# Shaping a minibinder for LSm6

The target is the U6 snRNA-associated Sm-like protein LSm6 from Colletotrichum: MENGNISQGEGKDPSSFLSDIIGNPVTVKLNSGVVYKGELQSVDGYMNIALEKTEEYVNGVKRRAYGDAFVRGNNVMYISADS

The starting design is a 65-residue minibinder: SRLILKYLRIEQEPDGLWRYEARFRIEGEPEIYDETVEGLESLQEAFLEFLEIAERAVEWWRRQQ

Folding the sequences together gives this model.
């Protein structure tokens, strides 16, 4: 029940700076060659990545736009942000 | 203190190892940090290493105040 891996460890969790990165536009390229461009919504401890306002590109061509996208870390070739 | 990300790229190299390159600043500090770390073994390790370096920089700046 309690479970709880709650963020009760104050001041020792490196992920506390994750909130400063959330919301940044990012590009994620998958091993398949598919590219997603969206805003970073979350990253979990397994590097699964949630994006919002996401556009999908294949071979440099936009294929579609959709809201939320979920990317498994195992499929990632790179992640980048440039602001 | 807040981290302001200017650039981040985390990528797998042809040999299977991971690297990151990051440029960031800390709100209130004039210095811009430019970090490159190579030879990492996973995407997770590269991301966590970046967060750890950023955290150390913020903590250092905070202690200088």
């Amino acid at each position: 029940m309690e479970n709880g891996n709650i963020s009760q460890g104050e001041g020792k969790d490196p992920s506390s700076f994750l909130s400063d990165i959330i919301g940044n536009p990012v590009t994620v390229k998958l091993n398949s060659g598919v590219v997603y461009k969206g805003e970073l919504q979350s990253v979990d401890g397994y590097m699964n990545i949630a994006l919002e306002k996401t556009e999908e590109y294949v071979n440099g061509v936009k294929r579609r736009a959709y809201g939320d996208a979920f990317v498994r870390g195992n499929n990632v070739m790179y992640i980048s942000a440039d602001s | 203190s807040r981290l302001i990300l200017k650039y981040l790229r985390i990528e797998q190299e042809p040999d299977g190892l991971w690297r990151y390159e990051a440029r960031f600043r800390i709100e209130g500090e004039p210095e811009i940090y430019d970090e490159t770390v190579e030879g990492l073994e996973s995407l997770q390790e590269a991301f966590l290493e970046f967060l750890e370096i950023a955290e150390r920089a913020v903590e250092w700046w905070r202690r200088q105040q």

The site has two parts. The binder's first strand pairs with the target's M77 to S83 stretch through backbone hydrogen bonds. Beside it, the binder's helix covers a largely hydrophobic patch that includes target F17, L18, I21, V43 and M47.

All structures and binding effects described here are computed predictions, not measurements. Each step makes one or more substitutions in the running best and is compared with it.

## 1. L3H + L8W + R9Y + L43R

This set comes out behind in the prediction. On the binder's helix, L43 sits against target M47, G73, V76 and I79. Arginine instead hydrogen bonds to the backbone of G73 and V76 and touches N74, probably a poor trade in such nonpolar surroundings.

The pose also shifts. Along the binder's first strand, H3 loses a backbone hydrogen bond to target D20, W8 pairs with I79 instead of A81, and Y9 meets M77 instead of Y78 and S80. The bonds to target S83 disappear. No single substitution can be blamed, and the starting design stays.

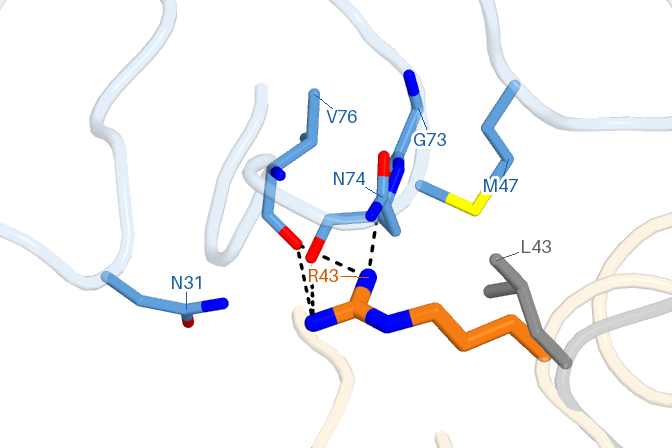
L43R near target M47, G73, N74 and V76, with the old binder laid onto the new pose, the old side chain gray, the new one orange and target residues blue. The close-ups each come from a single predicted structure, whose polar contacts are dashed; only those that persist from model to model count as bonds in the text.

## 2. L3E

Predicted binding is much weaker with L3E alone. Leucine at this strand position rests on target D20 and bonds to it through the backbone. Glutamate loses both interactions and lies against target F17. A negative charge is probably unwelcome beside an aspartate, and leucine's shape may help seat the strand. L3 stays.

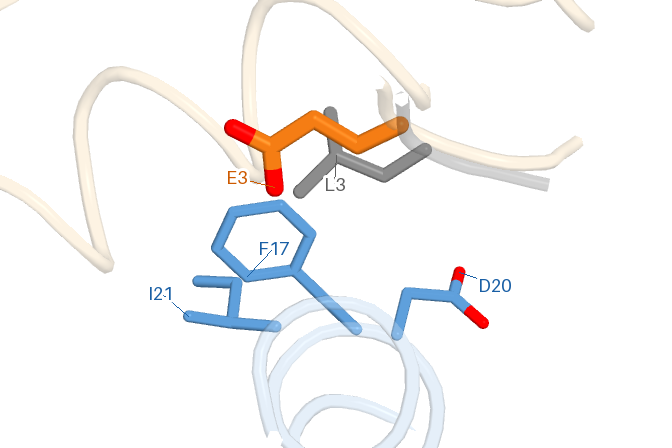
L3E beside target F17, D20 and I21.

## 3. Q12A + V58A

The two alanines bring a predicted gain and enter the running best. On the strand, A12 keeps the backbone pairing with target M77, which needs no long side chain. On the helix, A58 still touches target F17, while binder A54 now reaches F17 and binder L3 reaches target I21. Trimming may let the surfaces settle closer, though neither substitution is tested alone.

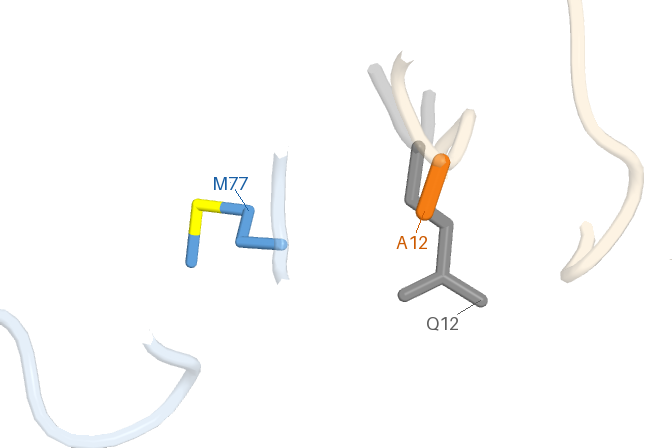
Q12A next to target M77.

## 4. R9Y + L43Y

This pair produces a large predicted loss and is dropped. Beforehand, binder R9 lies across target Y78 and S80, and binder L43 occupies the niche by target M47 and V76. The variant cannot be placed reliably, so its contacts are unknown. Tyrosine may be too bulky for that niche, but R9Y could also contribute.

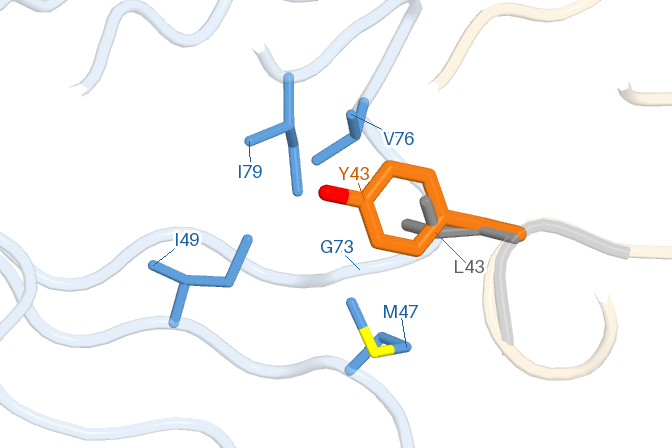
L43Y laid onto the earlier pose, among target M47, G73, V76 and I79.

## 5. E11H + L51F

The variant falls far behind in the prediction. On the strand, histidine touches target Y78 as glutamate does. On the helix, L51 only grazes the target, whereas phenylalanine presses on its S15, F17, L18 and I21. Meanwhile, binder L3 and F50 lose contact with I21, so the ring may displace useful neighbours. Neither change is kept.

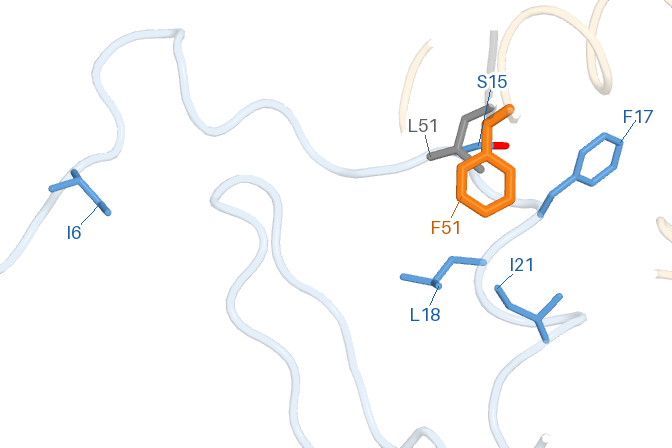
L51F with target S15, F17, L18 and I21.

## 6. E55V + R62Y

Predicted binding is about the same. Both positions are on the helix: valine keeps glutamate's contact with target F17 and adds P14, while position 62 has no lasting contact either way. Binder E52 also reaches P14, but the added packing brings no clear benefit, and the running best stands.

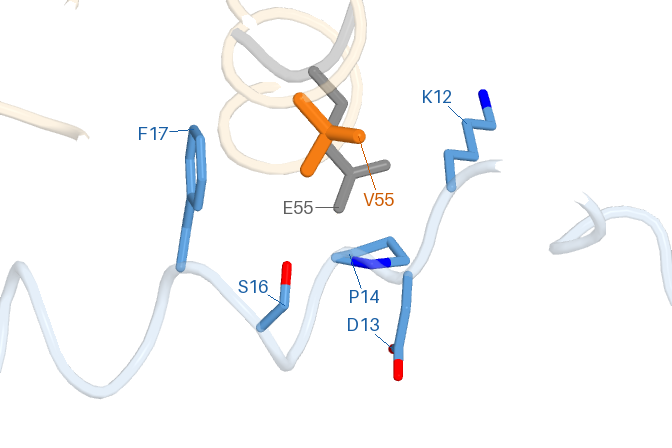
E55V near target P14 and F17.

## 7. A12Q + L48R

This pair finishes roughly level in the prediction and is not carried forward. Restoring glutamine preserves the strand's pairing with target M77. On the helix, arginine gives up leucine's contact with target I6, and binder Q44 moves its hydrogen bond from the backbone of target G45 to that of Y46.

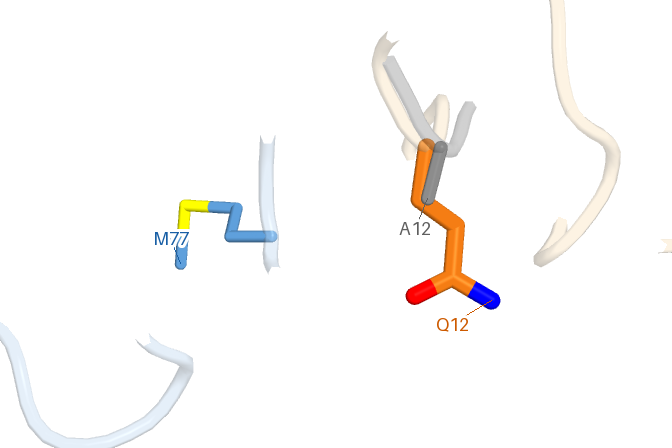
A12Q beside target M77.

## 8. L8R + A12I + L43F + E59D

A large predicted loss rules this set out. In the running best, binder L8 and A12 pair with target A81 and M77, L43 sits by target M47, and E59 makes no stable contact. No dependable binding arrangement emerges for the variant. Another ring at position 43 fits the crowding idea, although the strand substitutions could matter as much.

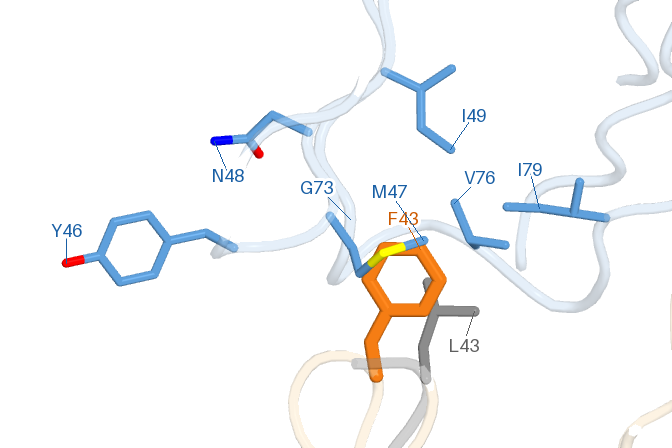
L43F laid onto the earlier pose, near target M47, G73, V76 and I79.

## 9. R9H

Predicted binding is stronger, and R9H joins the running best. Arginine lies against target Y78 and S80, whereas histidine keeps the Y78 contact and hydrogen bonds to S80. The gain belongs to this lone substitution, plausibly because a compact, polar ring suits an aromatic neighbour and a serine at once.

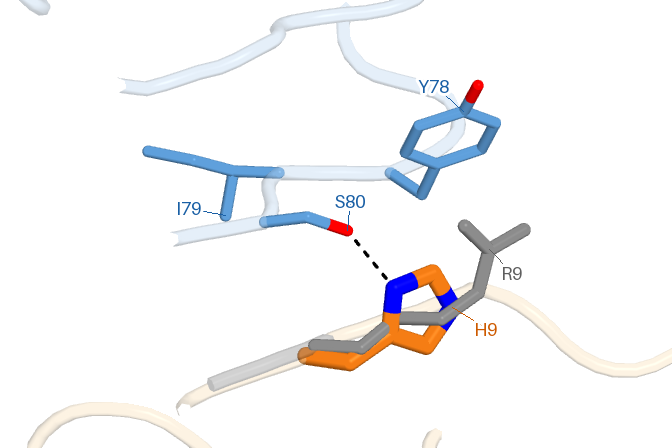
R9H across from target Y78, I79 and S80.

## 10. H9A + I10G

These substitutions come out far behind in the prediction and are discarded. They remove the histidine that engages target Y78 and S80, along with the isoleucine side chain resting on I79. The variant's position on the target is uncertain. Glycine's flexibility may also loosen the strand where it pairs with I79.

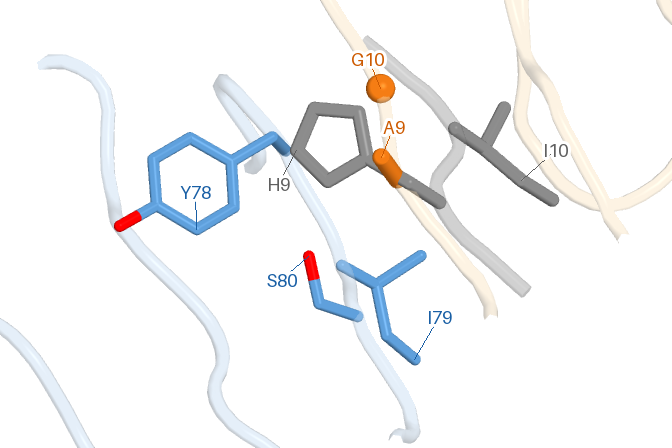
H9A + I10G laid onto the earlier pose, opposite target Y78, I79 and S80.

## 11. R2Y + L5P + Y7K + A54K

Predicted binding is far weaker, so the running best holds. Before the change, binder R2 skims the target from a loop, while L5, Y7 and A54 touch target I21, D82 and F17 respectively. Afterwards there is no trustworthy pose. Proline, which lacks a backbone NH, could disrupt the strand, and lysine could crowd F17, but these effects cannot be separated.

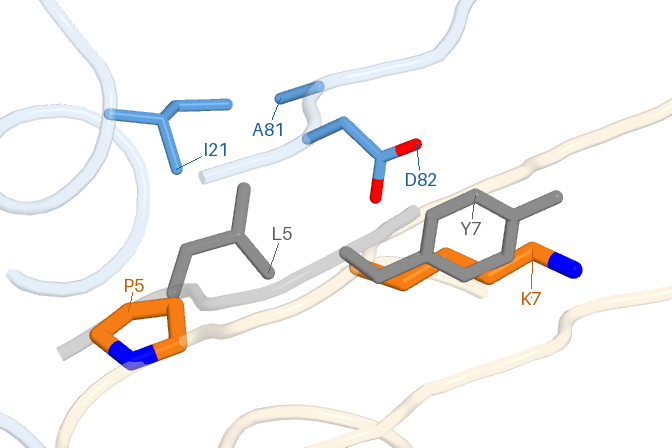
L5P + Y7K with target I21, A81 and D82.

## 12. A12Q + E29D

The prediction is essentially unchanged, and neither substitution is adopted. Binder position 12 still pairs with target M77, loop position 29 stays off the interface, and binder L51 gains contact with target F17. As in step 7, glutamine seems about as acceptable as alanine at position 12.

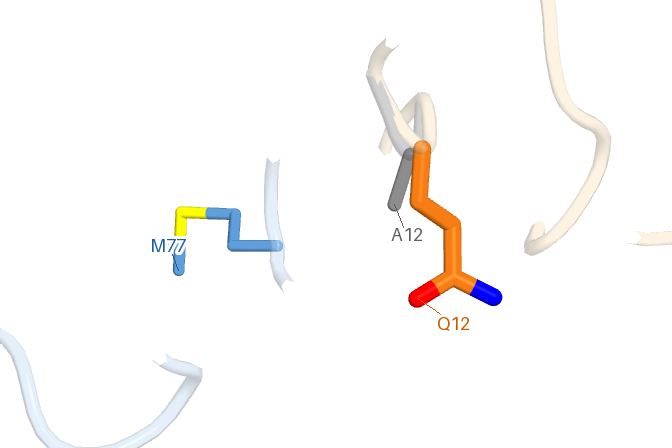
A12Q and target M77.

## 13. L3M + H9N + L51M + A58F

Together these give a large predicted loss and are set aside. On the strand, M3 loses target I21 and the backbone bond to D20, while N9 loses target Y78 and the hydrogen bond to S80. Binder L5 and I10 also lose their packing against target I21 and I79.

On the helix, M51 engages target F17 and L18, and F58 retains F17. Binder R2 even gains a salt bridge to D20, but these contacts apparently cannot offset a poorly seated strand.

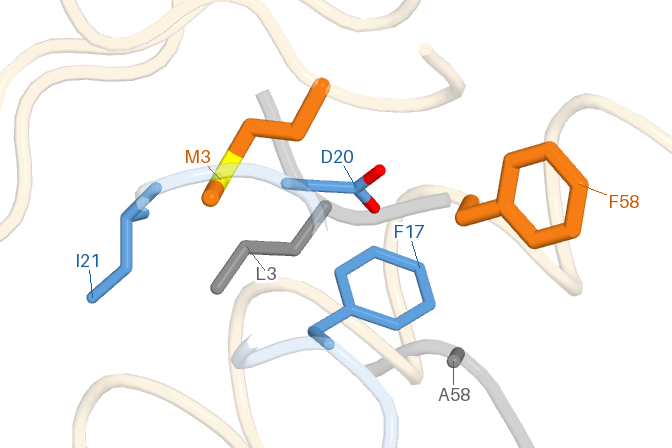
L3M + A58F around target F17, D20 and I21.

## 14. E11I + E55I

The two isoleucines land far behind in the prediction and are not kept. Each replaces a glutamate that only brushes the target, with I11 settling on target Y78 and I55 on F17. Packing against target I79 passes from binder I10 to L43. These contacts do not readily explain so large a loss.

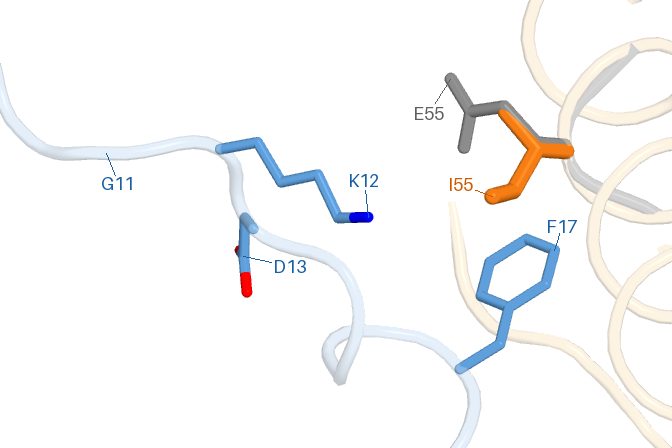
E55I near target K12, D13 and F17.

## 15. I10F + E55S

Predicted binding is weaker, leaving the running best in place. Binder F10 keeps the backbone bond to target I79 but loses isoleucine's packing there. S55 meets target P14 and F17, while binder A54 loses F17 and L43 exchanges target G73 for I79. Isoleucine may fit the strand better, though its effect is not isolated.

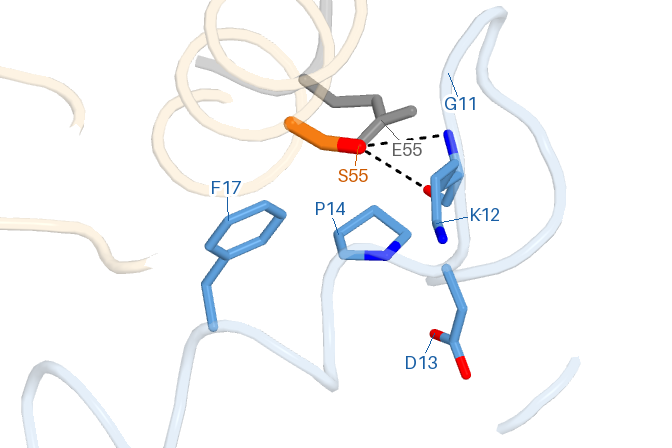
E55S alongside target D13, P14 and F17.

## 16. K6R + I32V + L48Y + W60E

This set comes out ahead in the prediction and becomes the running best. On the helix, L48 has no persistent contact, but tyrosine lies on target G45 and hydrogen bonds to the backbone of D44. On the strand, R6 keeps its pairing with target S83 and adds a backbone bond to it.

Binder Q44 switches from target G45 to Y46, and binder L51 engages target F17. Positions 32, in a loop, and 60, on the helix, remain off the interface. Tyrosine's reach and hydroxyl offer an appealing explanation, but the credit belongs to the whole set.

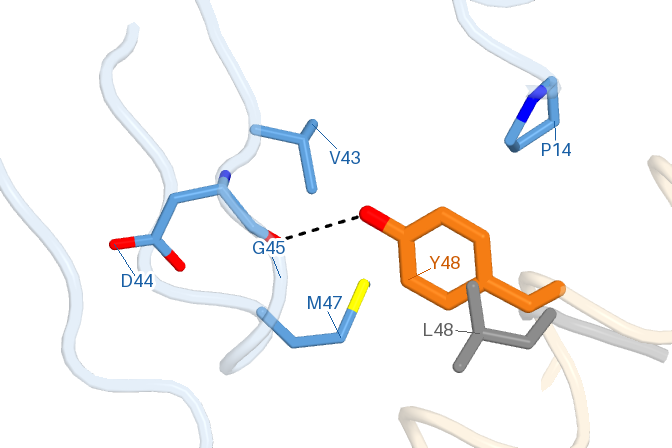
L48Y beside target V43, D44, G45 and M47.

## The resulting design

The overall best carries K6R + R9H + Q12A + I32V + L48Y + V58A + W60E. Its predicted binding is much stronger than the starting design's, and its interface is modelled with confidence.

Its sequence is: SRLILRYLHIEAEPDGLWRYEARFRIEGEPEVYDETVEGLESLQEAFYEFLEIAERAAEEWRRQQ

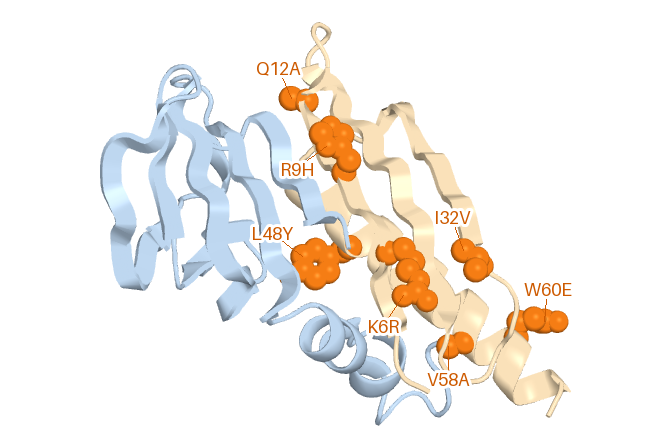
The final complex, with the target pale blue, the binder pale orange and side chains that differ from the start as orange spheres.

## What LSm6 wants from a binder

The predictions favor an intact strand paired with target M77, I79, A81 and S83. Along it, the clearest preferences are leucine at binder position 3, beside target D20 and I21, and histidine at 9, facing target Y78 and S80. Isoleucine at 10 appears worth keeping, while 12 accepts alanine or glutamine.

On the helix, the favored design covers the patch around target M47 with hydrophobic L43 and F47, while its Q44 and Y48 hydrogen bond to the nearby target backbone. Small residues at binder positions 54 and 58 seem to leave room for target F17.

The predictions argue against glutamate at binder position 3. Less certainly, because they come in combinations, they also disfavor proline or glycine in the pairing strand, arginine or aromatic rings at 43, bulkier residues at 51, 54 and 58, and replacing E11. Extra contacts alone do not ensure a predicted gain, especially when the strand gives up its own.